The target is a cyanobacterial L,D-transpeptidase, possibly a single domain of it: MLPPTPSQAAPRVQSRPAADSPPLQASGFIPVQSAHKVLTTLPLHTPRLVVDLSDRQVYFYHGDQIKASYPVAIGQDGWETPQGTFRVIDRQTYPLWEHPITKELIGNDLRNPLGTRWISFWTDGVHSIGFHGTNRDDSVGQAVSHGCLRMRNADIEALYDSVALGTPVLVRE

The starting design is a 63-residue minibinder: MRVVPTKADAKLLKLFKKVVDRVEKEKGKKVTEKEYEELFDEWYDSDDFSPEALEKLILKYLN

Computed backbone of the complex, before any changes:
Amino acid sequence: MLPPTPSQAAPRVQSRPAADSPPLQASGFIPVQSAHKVLTTLPLHTPRLVVDLSDRQVYFYHGDQIKASYPVAIGQDGWETPQGTFRVIDRQTYPLWEHPITKELIGNDLRNPLGTRWISFWTDGVHSIGFHGTNRDDSVGQAVSHGCLRMRNADIEALYDSVALGTPVLVRE
Amino acid sequence: MRVVPTKADAKLLKLFKKVVDRVEKEKGKKVTEKEYEELFDEWYDSDDFSPEALEKLILKYLN
Repeated sequence: MLPPTPSQAAPRVQSRPAADSPPLQASGFIPVQSAHKVLTTLPLHTPRLVVDLSDRQVYFYHGDQIKASYPVAIGQDGWETPQGTFRVIDRQTYPLWEHPITKELIGNDLRNPLGTRWISFWTDGVHSIGFHGTNRDDSVGQAVSHGCLRMRNADIEALYDSVALGTPVLVRE
Repeated sequence: MRVVPTKADAKLLKLFKKVVDRVEKEKGKKVTEKEYEELFDEWYDSDDFSPEALEKLILKYLN
């Protein structure tokens, strides 16, 4: 049971007002935890990202307005993307992928499963989780990844151009 | 530009090694080094990362 949200109708184009962006908070009153978050993001034009794992979408906001949304592949059961509040900590064009078996470094090449852009928001000090492109578009929108958020290359290229280091990232159900 | 060490790849590699080792012991056979690389690539490019799918791929190479 997904309430129909107009955000599906607004990818890549100018977003309409974000009136139903916080569907659980439509009353205009913000609970204490939400008020704390709202206070830290109040500047109307501050870019921020919301990953809705239930929708399998990433929403790009300026303040409270949705400017774009894109389908993402998400982690399957047992391989979940970390939930919580994060910030963009790294960005790369044409990220280098090191093959886990052969150790070959693969850059801008169709064999690179990271596709054309990398945007990370989580690390354990050794490994990272984030958004990346793909060399296989058919998996986007499915719960088939092992934790990262896979996007079509055209979509992550647009997202990449819209965000900066420190951009807030909320990952929720 | 830097290498991107994803958590997903680290977890996939760990699972891959575990399942291959288990199936090889059960069958009393080992894949060659070349087959090991090809097996990983085939599994990595598939849409089904379940242990059952991986075991099926391993058996294809062992038989």

The binder's N-terminal loop runs along the target's strands, while its two helices and a later loop meet surface loops. The site mixes aromatic residues (W79, W97, W118, H146) with charged ones (D90, E98, D124, R136). Residues numbered above 63 are the target's, and the rest are the binder's unless stated otherwise. Every structure and binding effect here is computed, not measured. Each design is compared with the best design so far, and its mutations are kept only if it does better.

The binder's D9, in the first helix, hydrogen-bonds to the target's W97 and rests against P100. What is your best estimate: does D9A strengthen, weaken or preserve binding?

It weakens it greatly, by this estimate. Alanine only grazes P100 and cannot accept a hydrogen bond from the tryptophan, which probably explains much of the loss.

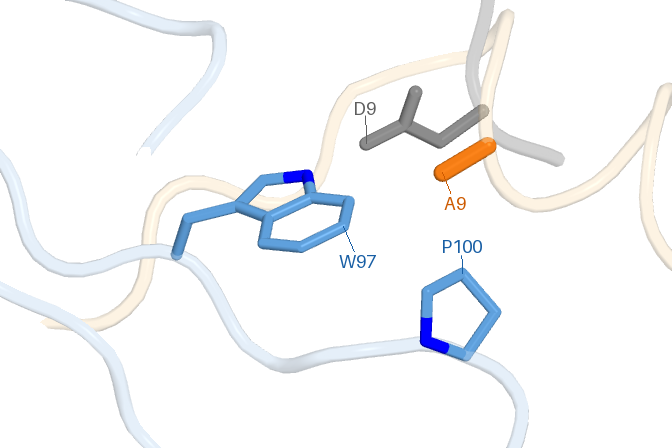
D9A beside the target's W97 and P100, with the old side chain gray, the new one orange and target residues blue. Each close-up shows one of several predicted models, with close polar atoms joined by dashes; a bond that most other predictions lack is treated as absent in the text.

K7 lies against W122, H127 and I129, forms a salt bridge with D124 and pairs its backbone with S128. D9 bonds to W97, D41 bonds to H99, and F49 touches H146. Could K7F, D9L, D41A and F49R together weaken the predicted interaction?

Yes, they likely weaken it severely. The model cannot place this binder with confidence, so its contacts are unknown. Losing the D9 carboxylate is one plausible cause, but any of the four may contribute.

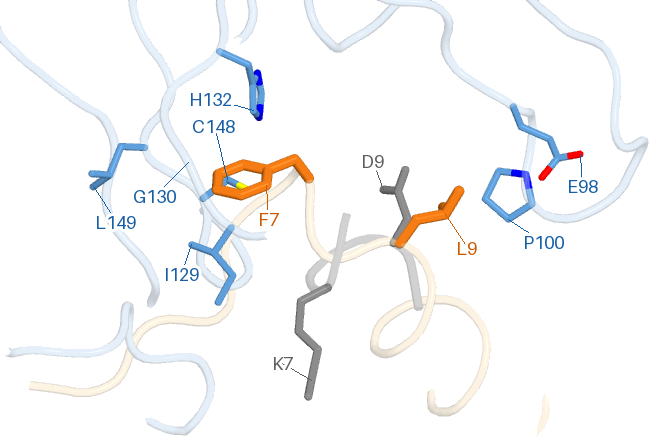
K7F and D9L, overlaid on the earlier design's pose, near the target's E98, P100, I129 and C148.

Take K7 alone, with its salt bridge to D124 and its packing on W122, H127 and I129. Would K7R be predicted to bind more weakly than the best design so far, or more strongly?

Probably neither; the predictions are roughly equal. Arginine keeps W122, I129 and the backbone bond to S128 but loses D124 and H127, suggesting that the salt bridge is dispensable.

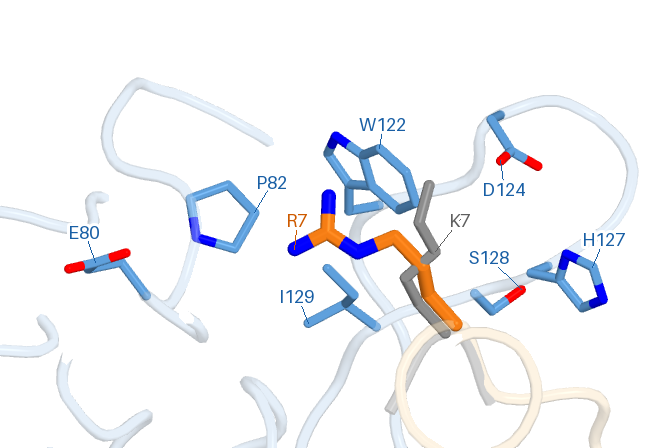
K7R among the target's W122, D124, H127, S128 and I129.

M1 touches Y94 and L96, T6 sits on W118 and C148, K11 lies on W79, and L12 meets H146. Would you estimate that M1V, T6N, K11F and L12T strengthen, weaken or preserve binding?

They weaken it, by this estimate. V1 loses Y94 and N6 loses C148, although F11 adds H146 and T12 hydrogen-bonds to it. Poorer nonpolar packing may outweigh those gains, but no single mutation can be blamed.

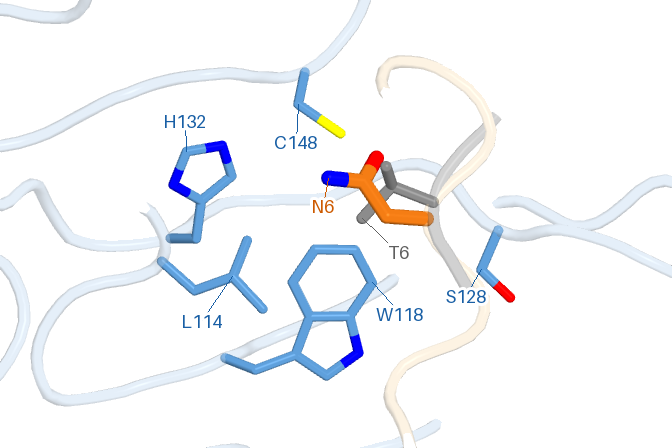
T6N near the target's L114, W118 and C148.

D45, in the second helix, has a backbone hydrogen bond with R136. Could D45S weaken the modelled interaction?

Unlikely; it should stay similar. Serine keeps the bond, which does not appear to need an acidic side chain here.

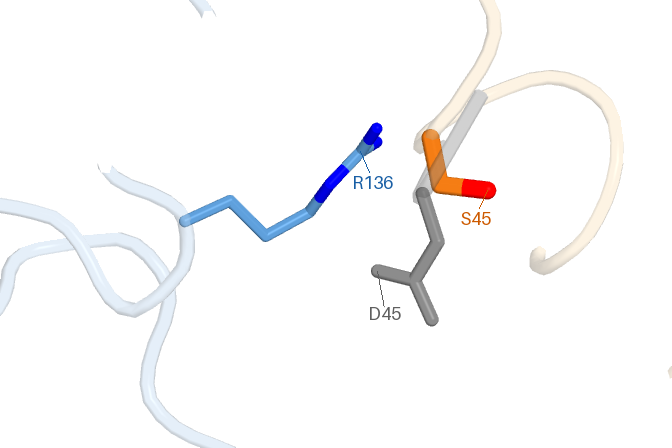
D45S beside the target's R136.

Back at D9, which bonds to W97 and touches P100, would D9E be expected to bind more weakly than the best design so far, or more strongly?

More weakly, most likely. Glutamate keeps both contacts and even packs against W97, while E37 slips off I101. The contacts do not clearly explain the result, though the longer side chain may fit less comfortably.

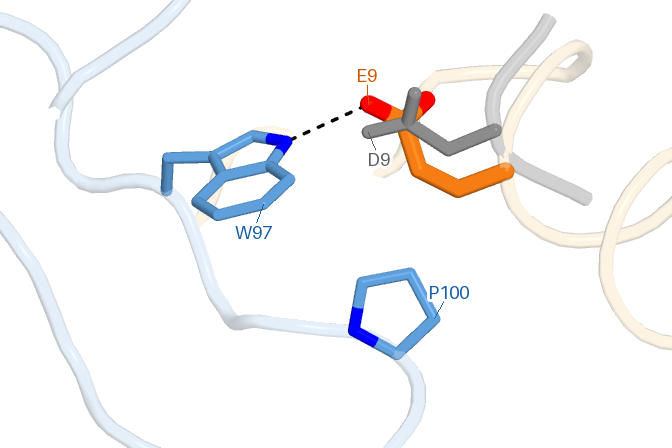
D9E with the target's W97 and P100.

F40, in the second helix, lies against H99, P100 and I101. What is your estimate for F40Q: stronger, weaker or preserved binding?

Much weaker, by this estimate, and the binder no longer settles into a reliable pose. A flexible, polar glutamine is probably a poor substitute for a broad ring covering this largely nonpolar loop. The ring may also support the binder's own fold.

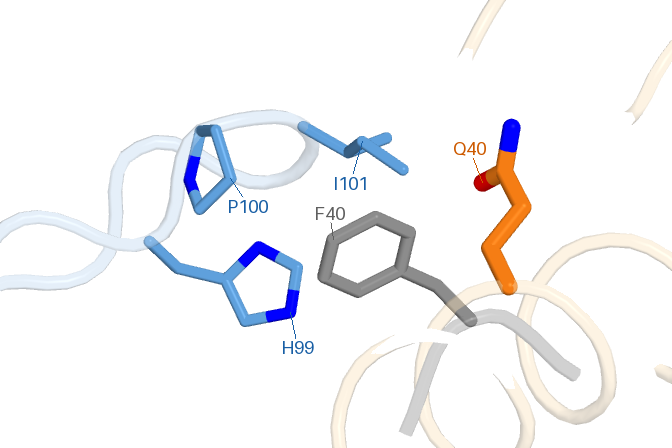
F40Q facing the target's H99, P100 and I101.

Could D45Q, at the residue whose backbone bonds with R136, weaken the computed interaction?

Unlikely; the prediction hardly moves. The bond survives with glutamine as it does with serine, so side-chain length seems to matter little.

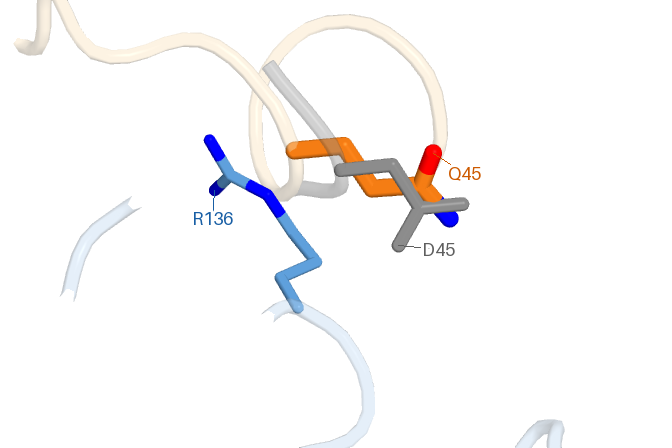
D45Q next to the target's R136.

L12, in the first helix, packs against H146. Would the predicted binding of L12N be weaker than that of the best design so far, or stronger?

Weaker, most likely. Asparagine touches W79 and hydrogen-bonds to H146, while R2 loses its backbone bond to Q92. The new bond may not repay the cost of stripping water from an amide, and asparagine is also less suited to a helix.

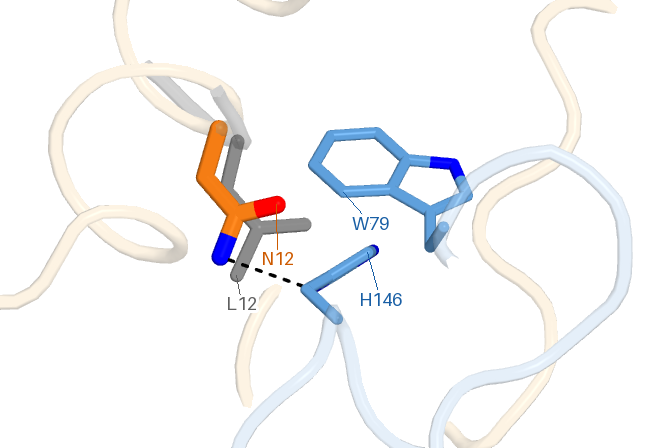
L12N with the target's W79 and H146.

R2 forms a salt bridge with D90 and a backbone bond with Q92, P5 pairs its backbone with S128, K11 lies on W79, and F49 touches H146. Do you expect R2N, P5D, K11R and F49Y to strengthen, weaken or preserve binding?

They preserve it, by this estimate. The D90 bridge goes, but D5 touches H127, R11 bonds to the backbone of G78, and Y49 bonds to R150. Gains and losses may cancel, or each may be small.

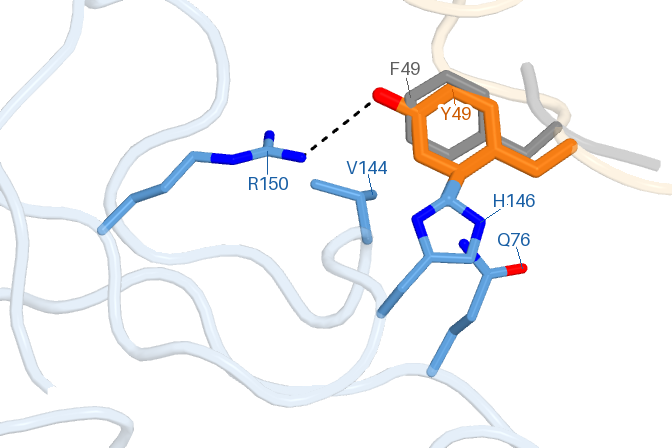
F49Y near the target's Q76, V144, H146 and R150.

K7 sits by W122, D124, H127 and I129, E37 touches I101 and T102, Y44 packs on W97 and P113, and F49 meets H146. Could K7R, E37F, Y44I and F49Y weaken the predicted interaction?

Yes, they likely weaken it a great deal. R7 trades D124 for the backbone of E80, F37 and Y49 keep their positions' contacts, and I44 has no lasting hold on the target. K7R is neutral alone, and the missing tyrosine ring is the leading suspect, though Y44I is not tested separately.

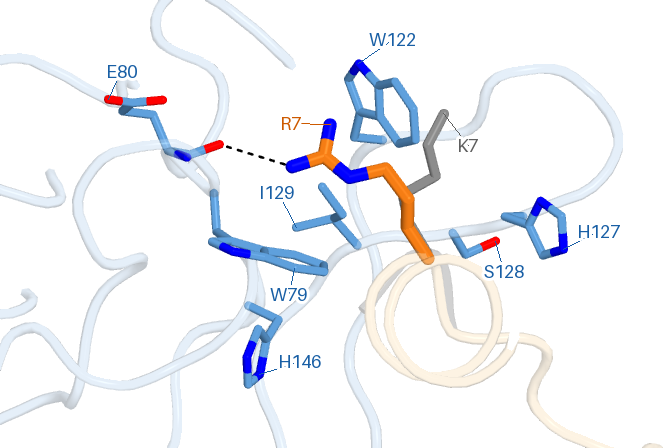
K7R near the target's E80, W122, H127 and I129.

E37, in the second helix, rests on I101 and T102. Would E37Q be expected to bind more weakly than the best design so far, or more strongly?

Probably neither. Glutamine keeps T102 and lets go of I101, so neither that contact nor the negative charge seems important.

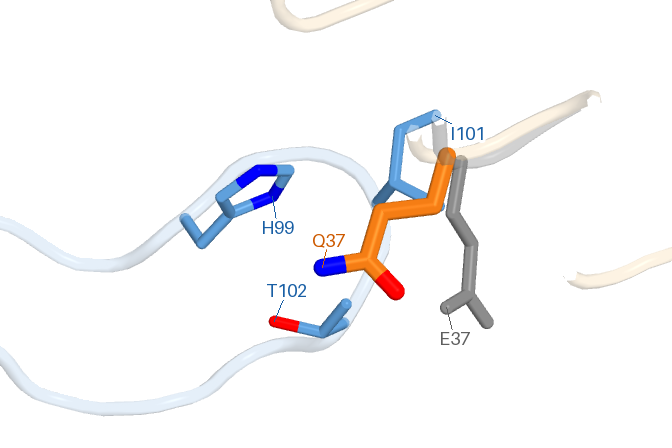
E37Q by the target's H99, I101 and T102.

L12 and F49 both touch H146, Y36 packs on I101, and D47 forms a salt bridge with R136. What is your best estimate of the effect of L12F, Y36R, D47N and F49H on binding?

They weaken it, by this estimate. F12 and H49 stay on H146, but R36 makes no stable contact and N47 offers R136 only an uncharged hydrogen bond. Either loss could matter, and their effects cannot be separated.

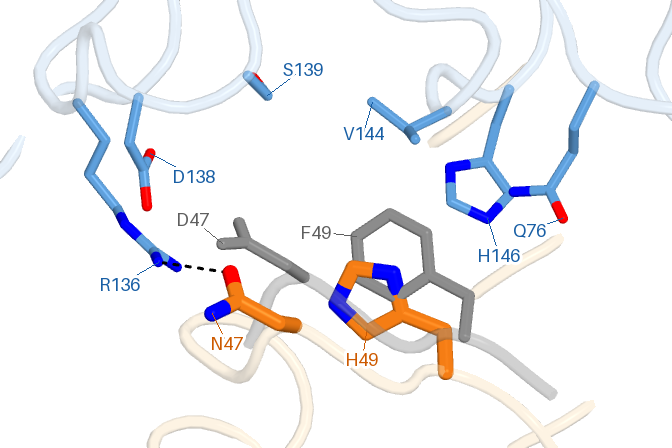
D47N and F49H near the target's Q76, R136, V144 and H146.

P5, in the N-terminal loop, meets the target through a backbone bond with S128. Could P5R weaken the modelled interaction?

Unlikely; it should strengthen it. Arginine keeps that bond and adds a salt bridge to E98, while V3 gains L105 and L13 gains I101. Pairing with a previously unused acidic residue is the probable benefit. P5R is carried forward, and this becomes the best design so far.

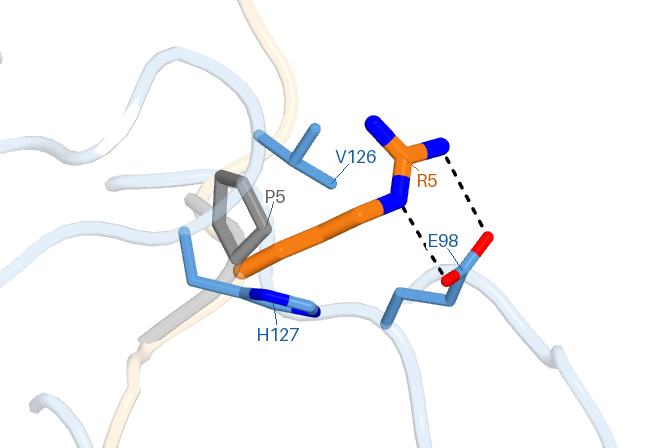
P5R with the target's E98, V126 and H127.

In that design, M1 only brushes Q92 and L96. K7 bridges to D124 and packs on W122, H127 and I129, A8 touches H146, and K11 lies on W79. Would adding M1Q, K7Y, A8G and K11R make the predicted binding weaker or stronger?

Stronger, most likely. Q1 hydrogen-bonds to Q92 and the backbone of Y94, Y7 keeps the packing without the salt bridge, and R11 bonds to the backbone of G78. G8 makes little contact, but its small size may help D9 reach H146, where it gains a hydrogen bond. The credit belongs to the group, and all four are carried forward.

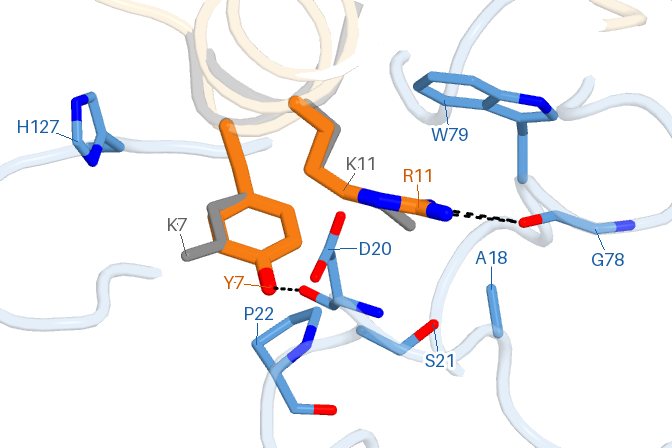
K7Y and K11R near the target's G78, W79 and H127 and its N-terminal D20 and P22.

Now V3 touches L96 and L105, R11 holds G78 and W79, L12 packs on W79 and H146, and Y36 meets I101. By your estimate, do V3I, R11Y, L12V and Y36V strengthen, weaken or preserve binding?

They weaken it sharply, by this estimate. I3 loses L96, Y11 loses the G78 bond, and D9 parts from H146. Both valines keep their positions' contacts, but their branched side chains suit helices poorly, so the cause may be spread across several mutations.

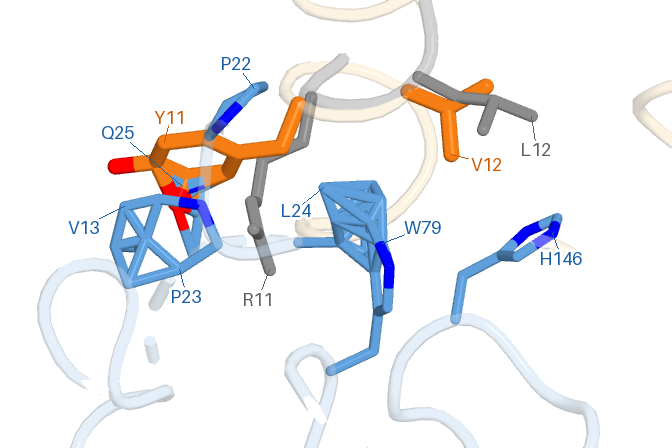
R11Y and L12V near the target's W79 and H146 and its N-terminal P22 and L24.

T6, just before the first helix, sits on W118 and C148. Could T6M weaken the computed interaction?

Unlikely; it should stay similar. Methionine also reaches L114 and H146, but V3 loses L96 and L15 loses W79, which may offset the extra packing.

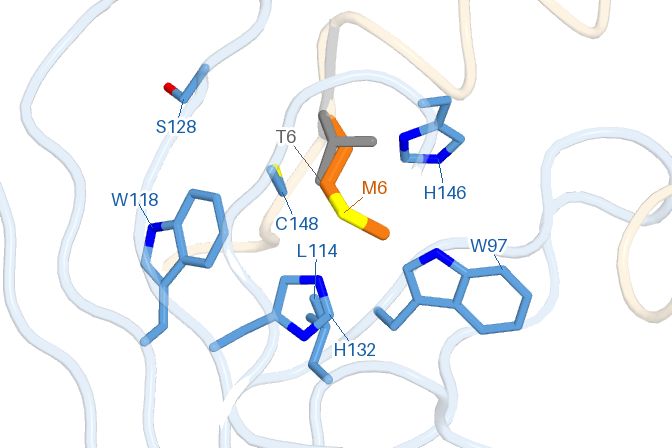
T6M among the target's L114, W118, H146 and C148.

F49 now packs on Q76, W79, S145 and H146, and has a backbone bond with Q76. Would F49Y be predicted to bind more weakly than the best design so far, or more strongly?

Probably neither; the two come out roughly equal. Tyrosine keeps everything except S145, and its hydroxyl finds no partner here, so the ring seems to be what counts.

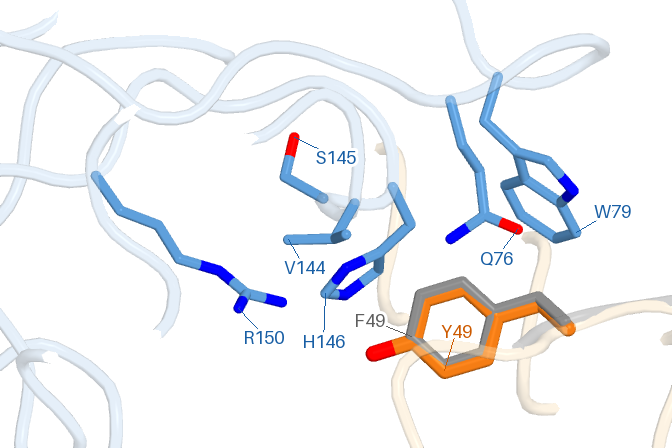
F49Y among the target's Q76, W79, S145 and H146.

The best design overall carries M1Q, P5R, K7Y, A8G and K11R, has a confidently modelled interface and is predicted to bind better than the start: QRVVRTYGDARLLKLFKKVVDRVEKEKGKKVTEKEYEELFDEWYDSDDFSPEALEKLILKYLN

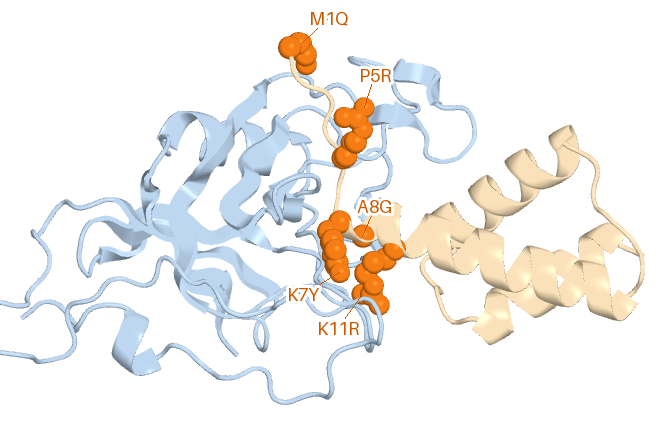
The final complex, with the target pale blue, the binder pale orange and the side chains that differ from the start as orange spheres.

What does this target want from a binder?

The predictions favor an extended N-terminal loop whose backbone pairs with the target's L96 and S128, with arginine at position 5 to meet E98. They favor a short carboxylate at 9 for W97, leucine at 12 against W79 and H146, and phenylalanine at 40 over H99, P100 and I101.

On less certain evidence from grouped mutations, they favor tyrosine at 44 on W97 and P113, tyrosine at 36 on I101, and aspartate at 47 for R136. Q1, Y7, G8 and R11 are supported only as a set. Positions 6, 37, 45 and 49 tolerate their single mutations but gain nothing from them.

The predictions argue against shortening or lengthening D9 and against replacing L12 or F40 with a polar amide. Extra contacts alone are a poor guide, since D9E and L12N both add some and are still expected to bind more weakly.